The target was a DJ-1/PfpI domain-containing protein from the Fusarium oxysporum species complex.

Target sequence: MAFIHVGILVYDYQAIDVVGPVDLLHSANAGFLEVSKVFGPIDNDAISHAPNFIFHHVGITKDPIHLFTSAITLTPTTTVDECPELDIILLGGPNPVGFVLHPKYLDIIRRHINAGKLLFTTCTGSAVLASTGLLDGKNATINHAEYKWAKETYPAVN

Starting antibody Fv, numbered sequentially along each chain: VH: EVQLVESGGGLVKPGGSLRLSCAASGFSFSAYGMNWVRQAPGKGLEWVSYINIRGNLIYYADTVKGRFTISRDNAKNSLYLQMNSLRAEDTAVYYCARGQRLLAVWGQGTTVTVSS VL: DIVMTQSPDSLAVSLGERATINCKSSQSLSLFTKDDNRLTWFQQKPGQPPKLLIYWASDRASGVPDRFSGSGSGTDFTLTISSLQAEDVAVYYCQNDDEENRTFGQGTKLEIK

A model of the two together, with the target as the first chain:
């Protein structure tokens, strides 16, 4: 069973932009399906085909970050400098007024894009990424498809 | 305790082959990119090769391209360097080092000597 | 390839005194701003593997004493030891932190005067 490393870059994003998608992915994990057997039978074939997502909340430091919404404070589980190699990066939507991504975040995103890996953005996260210039000179189609998944999960937020 | 232990060094004649191993423990080996770095006697450090966690992104220094092959076995927590067509200038201590960007964890090294 | 050139090649400094090691790159190491330089410093004591000291030109790695500091930007970088200790005797290397073709400086040997 290969683990899929999902990194969330922690900054002051809107809480539901990250919590929603992350919790949905976690609910599909083999370990979560095993625990869910207490509520009724679950097909062992479904469990054997379930993914193994590992979530990393990546900060510049491990100091707690106040999210943009909901009075939530999130403590990073790792840092950009210490984190495992990520398969997927998720960028939540911050308050777009005056927000600038930290250079260490720009570097890990650049390396991720250059390696051809999946990058998901939700809400204003795509605008923030576009404003960095990291997509300039790249194919315009990089990974918009997974943004639709997040929008379809929370359609009322438009 | 995080550890990297290299093995497989030895004396080999020019044109010969040698396979180095690096055993990892104390961390999730399959979650980190890995490197080989070498140091010739009395000389500085020279990066040799990098492999990512999936083995589908691999880089080599120009001095070893076509002769050396990096690989990994995540089930065995092991990194490998297959060295073919060895030359006297390949004589060095070979280190494995963990990190896709920062080389923060190093092994103690294994010595390769290429001599007639 | 980015060539990393260190100076001096060797340096002798009295205990408690300041030691300064310079590193010059053939190309700018900044990525997006003047403050995002991909320059790393390593310490290698005799008979030991290298140890990460400084990264991003100025960030100390975990467990590195406060007497070690890094500075510089673009093509010119400096490692400073504010008060030399006996255990700081080592060879110091700067490194261009490019994942596709990492390069090291030639090293600077630091000794007690």
């Amino acid at each position: 069973m290969a683990f899929i490393h999902v990194g969330i870059l922690v900054y002051d994003y809107q809480a539901i932009d990250v919590v929603g998608p992350v919790d949905l992915l976690h609910s599909a994990n083999a370990g979560f399906l095993e625990v869910s057997k207490v509520f009724g039978p679950i097909d062992n074939d479904a469990i054997s085909h379930a993914p193994n997502f590992i979530f990393h909340h990546v900060g510049i430091t491990k100091d707690p970050i106040h999210l943009f919404t909901s009075a939530i404070t999130l403590t990073p589980t790792t840092t950009v400098d210490e984190c495992p190699e990520l398969d997927i990066i998720l960028l939540g939507g911050p308050n777009p007024v005056g927000f600038v991504l930290h250079p260490k975040y720009l570097d890990i995103i650049r390396r991720h894009i250059n390696a051809g890996k999946l990058l998901f953005t939700t809400c204003t996260g795509s605008a923030v990424l576009a404003s960095t210039g990291l997509l300039d000179g790249k194919n315009a189609t990089i990974n918009h498809a997974e943004y639709k998944w997040a929008k379809e999960t929370y359609p009322a937020v438009n | 305790e995080v550890q990297l232990v290299e093995s497989g060094g030895g004396l080999v004649k020019p044109g010969g082959s040698l396979r180095l191993s690096c055993a990892a423990s104390g961390f999730s080996f399959s979650a980190y990119g890995m490197n080989w770095v070498r140091q010739a006697p009395g000389k500085g450090l020279e990066w040799v090769s990098y492999i990512n966690i999936r083995g589908n992104l691999i880089y080599y220094a120009d001095t070893v391209k076509g002769r050396f092959t990096i690989s990994r076995d995540n089930a065995k927590n092991s990194l490998y360097l297959q060295m073919n067509s060895l030359r006297a200038e390949d004589t060095a201590v070979y280190y494995c080092a963990r990190g896709q960007r920062l080389l923060a964890v190093w092994g103690q090294g294994t010595t390769v000597t290429v001599s007639s | 390839d980015i060539v990393m050139t260190q100076s001096p090649d060797s340096l002798a400094v009295s205990l408690g005194e300041r030691a300064t090691i310079n590193c010059k790159s053939s190309q700018s190491l900044s990525l997006f701003t003047k403050d995002d330089n991909r320059l790393t410093w390593f310490q290698q004591k005799p008979g030991q593997p290298p140890k990460l000291l400084i990264y991003w030109a100025s960030d100390r790695a975990s467990g590195v004493p406060d007497r070690f500091s890094g500075s510089g930007s673009g093509t010119d970088f400096t490692l400073t030891i504010s008060s030399l200790q006996a255990e700081d005797v080592a060879v110091y290397y700067c490194q261009n932190d490019d994942e596709e073709n990492r390069t090291f400086g030639q090293g600077t040997k630091l000794e007690i005067k």

All structures and binding effects described here were computed rather than measured.

The first mutant combined VH Y32L with VL W56Q and was predicted to be strongly deleterious. In the starting design, the initial baseline, the tyrosine rested on target P84 and the tryptophan lay against the target helix at K104 and D107. The mutant could not be placed reliably on the target. Losing broad aromatic surfaces was a plausible cause, though neither edit could be singled out.

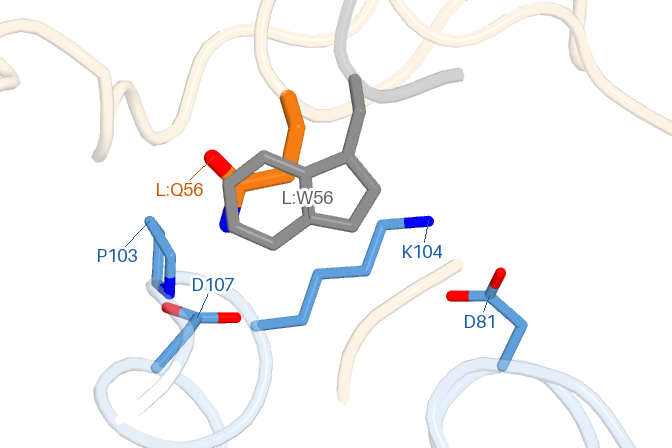
VL W56Q, with the old side chain in gray, the new one in orange, and target D81, P103, K104 and D107 in blue. These views use one predicted model apiece and draw its polar contacts as dashes; the text goes by what most predictions agree on, which may be fewer bonds.

VL F32L alone was predicted to weaken binding. The phenylalanine had covered target L106, D107 and R110, whereas leucine kept only L106 of these and picked up T132. VH Q100 also lost its hydrogen bond to the backbone of target P84. A flat ring probably spanned this helical surface better than a shorter, branched side chain.

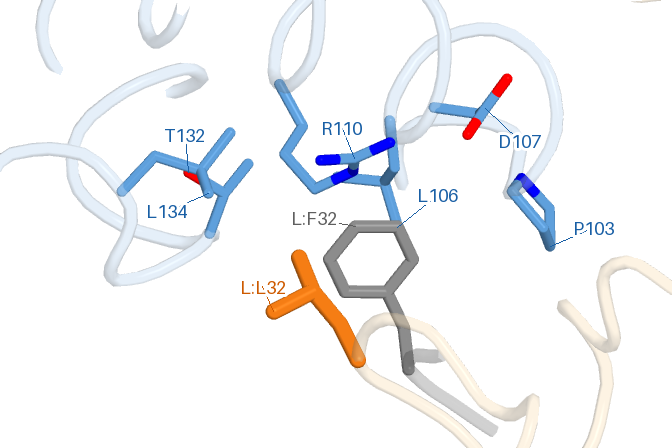
VL F32L beside target L106, D107, R110 and T132.

Pairing VH R101K with VL D59E was predicted to be neutral. The arginine had formed salt bridges with target D81 and D107, and lysine retained only the latter. The glutamate, like the aspartate before it, paired with target K104. Both charges were preserved, and the bridge to D81 appeared dispensable.

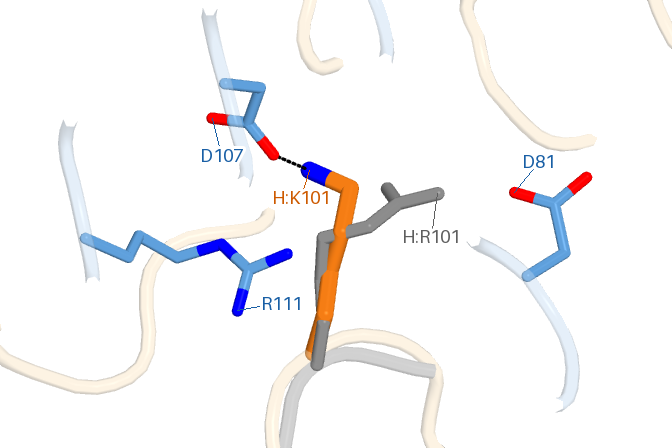
VH R101K with target D81, D107 and R111.

With VH L57V and VL F32M, the modelled interaction got much weaker. The leucine had only grazed target A115, while the phenylalanine had sat against the helix. Loss of the ring again seemed the likelier problem, but there was no trustworthy model of the mutant complex to check.

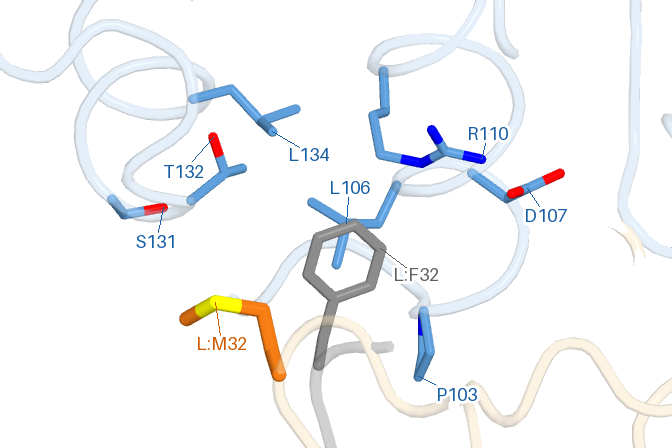
VL F32M near target P103, L106, D107 and R110.

VH R54H together with VL D59G was computed to be highly unfavorable. In the baseline, the arginine bridged to target D87 and hydrogen-bonded to the F3 backbone, and the aspartate paired with target K104. The new contacts were uncertain, but a mostly uncharged histidine and a glycine were unlikely to replace either ion pair.

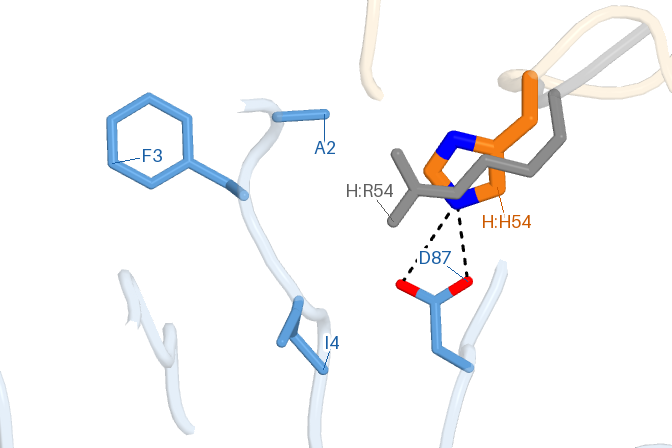
VH R54H alongside target F3 and D87.

The mutant carrying VL L31A and VL Y55A left predicted binding about the same. The leucine had leaned on target D107, and the framework tyrosine had lain against target D81 and hydrogen-bonded to it. Neither alanine kept a consistent contact, which suggested that these interactions added little overall.

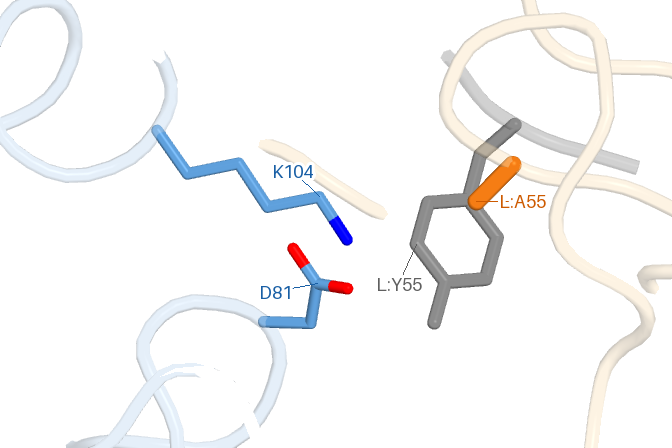
VL Y55A with target D81 and K104.

Combining VH Y50L and VL D36E was expected to hurt badly. The original residues only brushed target E85 and P103, respectively, and the mutant had no dependable binding orientation. Such marginal contacts did not explain so large an effect.

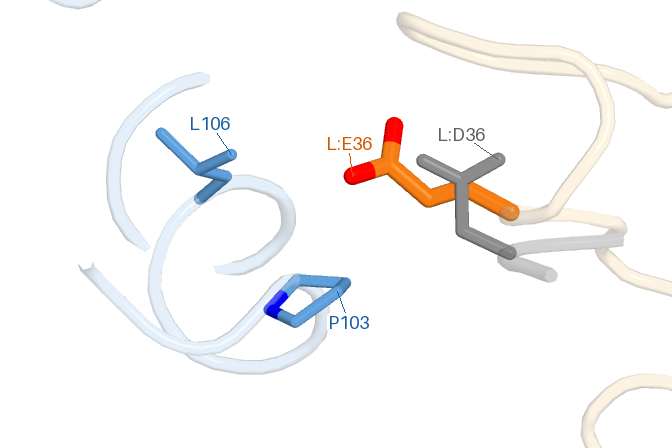
VL D36E near target P103 and L106.

VL R38L with VL Y55W was predicted to strengthen binding, and this mutant became the baseline. The arginine had been close to target R110, so a neutral leucine, which made little contact itself, probably relieved repulsion. Tryptophan gave up the tyrosine's hydrogen bond but stretched across both target D81 and K104. Nearby, VL L31 gained contact with target R110 and VL W56 with P103, while VH R101 lost its bridge to D81. Either edit, or both, could have supplied the gain.

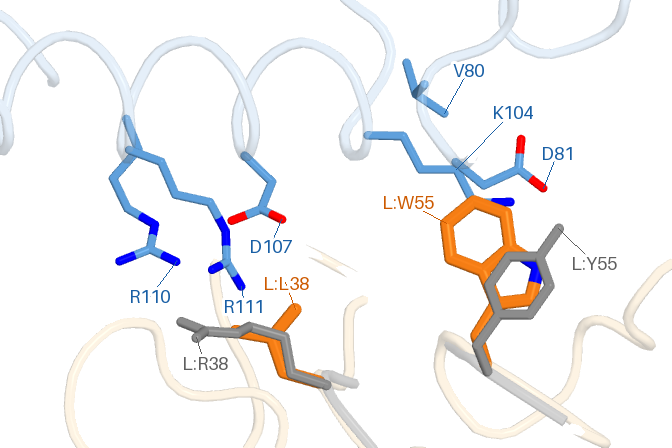
VL Y55W and VL R38L with target D81, K104, D107, R110 and R111.

VH A31S plus VH L102R was predicted to weaken binding sharply. The alanine had touched target P84 and shared a backbone hydrogen bond with E85, and the leucine had rested on target D81. No reliable complex emerged. One or both sites may have preferred a nonpolar side chain, despite the acidic surroundings.

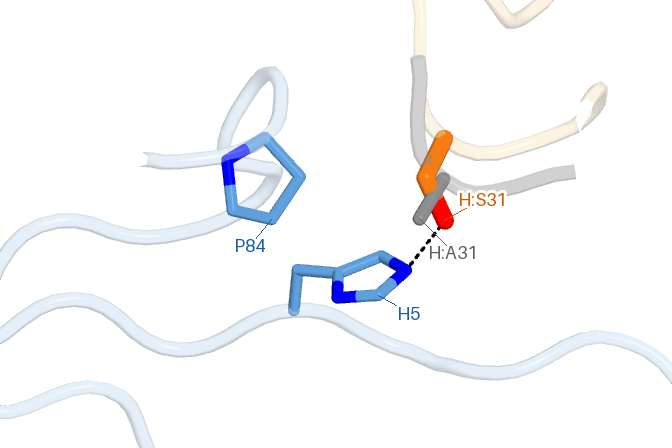
VH A31S beside target H5 and P84.

The reversion VL W55Y, made with VL E99P, was computed to be unfavorable. Tyrosine recovered its hydrogen bond to target D81 but no longer reached K104, and proline settled against target R111, which the glutamate had only skimmed. VH R101 regained its D81 bridge, while VH Q100 lost its bond to the target P84 backbone. This fitted a preference for the larger ring, although the proline could also have been responsible.

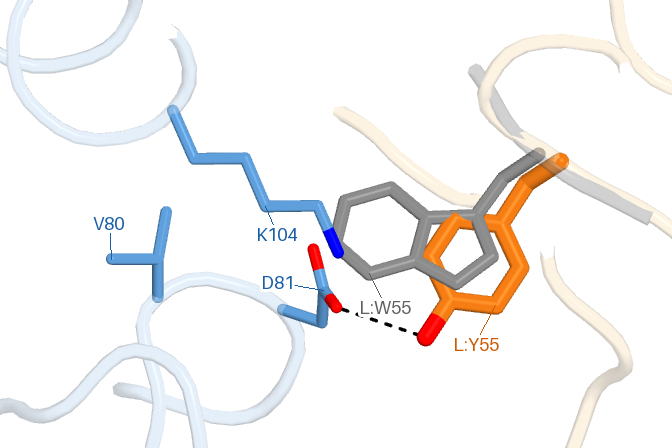
VL W55Y with target V80, D81 and K104.

With VH I53K and VL R102L, the modelled interaction got stronger, and both edits were carried forward. Lysine kept the isoleucine's contacts with target E85 and added a hydrogen bond to that residue's backbone and a salt bridge to D87. The leucine made no lasting contact but removed a positive charge near target R111. Both edits plausibly improved the charge match, outweighing the lost contacts of VH A31 with target P84 and VH R54 with target F3.

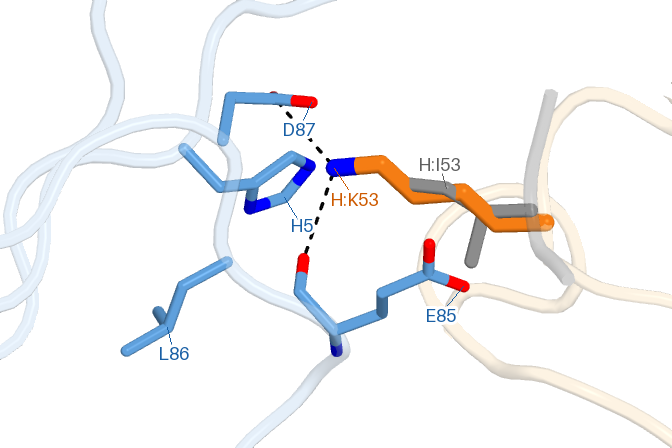
VH I53K among target H5, E85, L86 and D87.

VH R54I and VH L102K together were predicted to be severely deleterious. Isoleucine gave up the arginine's bridge to target D87 and found no replacement. Lysine stayed on target D81 and even paired with E82, but VH Q100 lost its hold on target C83, P84 and E85. The new ion pair evidently did not compensate. Both positions had now appeared twice in poor mutants, though never edited alone.

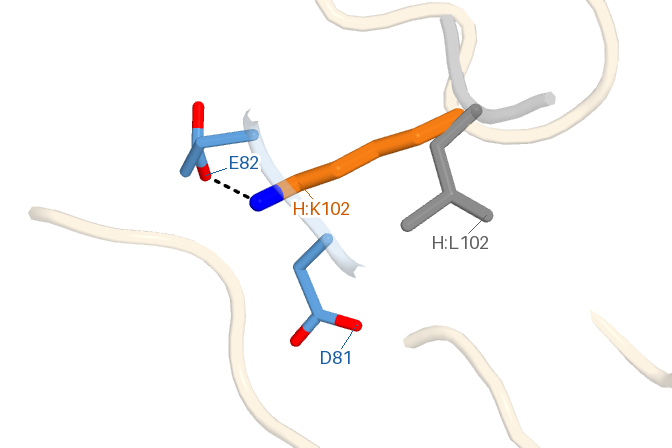
VH L102K next to target D81 and E82.

The single edit VH Q100G was predicted to be beneficial and joined the baseline. The glutamine had hydrogen-bonded to the backbone of target C83 and P84 and touched E85, whereas glycine made no steady contact. A bridge between VL D97 and target R111 also disappeared. In exchange, VH R101 settled against target D81 and R111, and VH R54 recovered its bond to the target F3 backbone. Glycine's small size or backbone freedom may have let the loop seat its neighbor better.

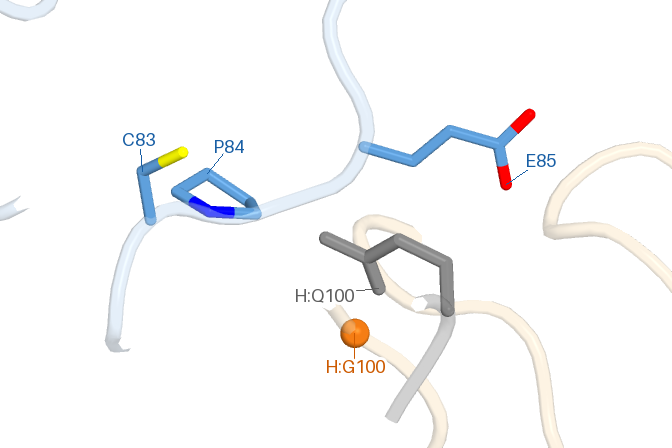
VH Q100G with target C83, P84 and E85.

VH Y32L, this time with VL W56Y, made the modelled interaction far weaker. In this baseline, VH Y32 lay on target C83 and P84 and hydrogen-bonded to the E82 backbone; leucine kept only P84. VL Y56 retained target K104 and bonded to the P103 backbone, but lost the tryptophan's packing against P103 and D107. VL F32 lost those same two contacts, and VH R54 its bond to target F3. Reduced aromatic coverage seemed costly, although the edits were again inseparable.

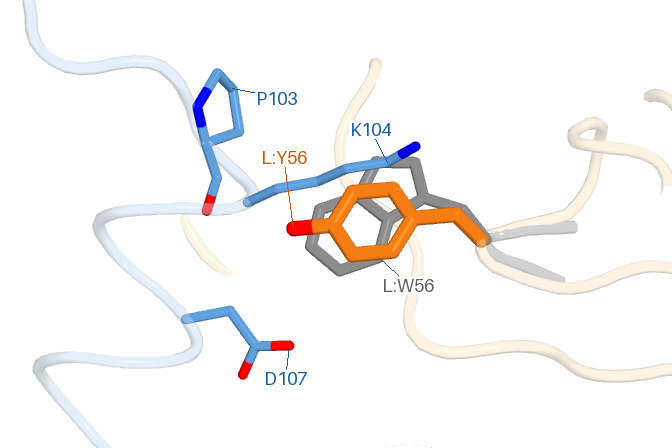
VL W56Y beside target P103, K104 and D107.

On its own, VH R101A was expected to hurt. The arginine had bridged to target D107 and lain against D81 and R111, while alanine scarcely reached V80 and D81. VL D98 also lost its bridge to target R110. Given the earlier tolerance of lysine, a long, positive side chain reaching D107 seemed worth having despite the like charge of R111.

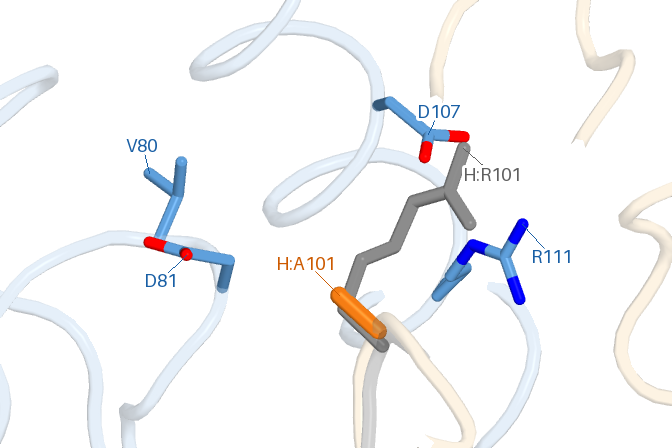
VH R101A with target V80, D81, D107 and R111.

The best design therefore carried VH I53K and Q100G with VL R38L, Y55W and R102L. It was predicted to bind far more strongly than the start, through a confidently modelled interface.

Final sequence: VH: EVQLVESGGGLVKPGGSLRLSCAASGFSFSAYGMNWVRQAPGKGLEWVSYINKRGNLIYYADTVKGRFTISRDNAKNSLYLQMNSLRAEDTAVYYCARGGRLLAVWGQGTTVTVSS VL: DIVMTQSPDSLAVSLGERATINCKSSQSLSLFTKDDNLLTWFQQKPGQPPKLLIWWASDRASGVPDRFSGSGSGTDFTLTISSLQAEDVAVYYCQNDDEENLTFGQGTKLEIK

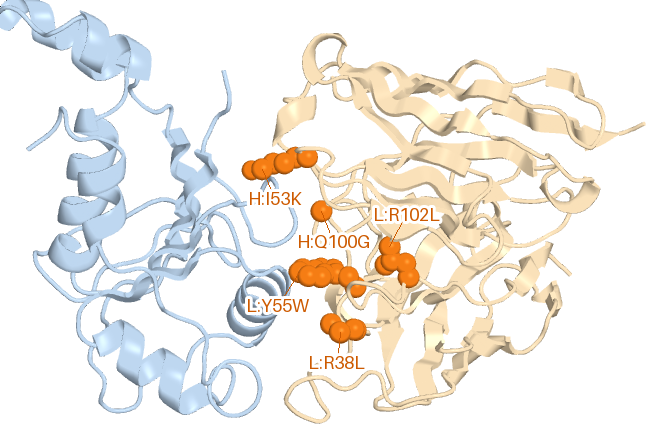
The whole final complex, with the target in pale blue, the binder in pale orange and side chains that differ from the start as orange spheres.

Overall, the predictions favored a binder matched to two neighboring surfaces. Along the target's acidic D81 to D87 loop, they favored positive side chains at VH 53 and 54 facing D87, tyrosine at VH 32 over C83 and P84, and retention of VH A31 and L102. On the target's P103 to R111 helix, they favored broad rings at VL 32, 55 and 56 and a long cation at VH 101 reaching D107, with glycine beside it at VH 100. Acidic VL D59 and D98 complemented target K104 and R110, and neutral residues suited VL 38 and 102.

The changes to avoid, judged mostly from paired edits, were shrinking the aromatics at VH 32, VL 32 and VL 56, putting a cation at VH 102, and leaving unpaired positive charges near target R110 and R111. Hydrogen bonds were not always worth preserving, since the predictions favored giving up those of VH Q100.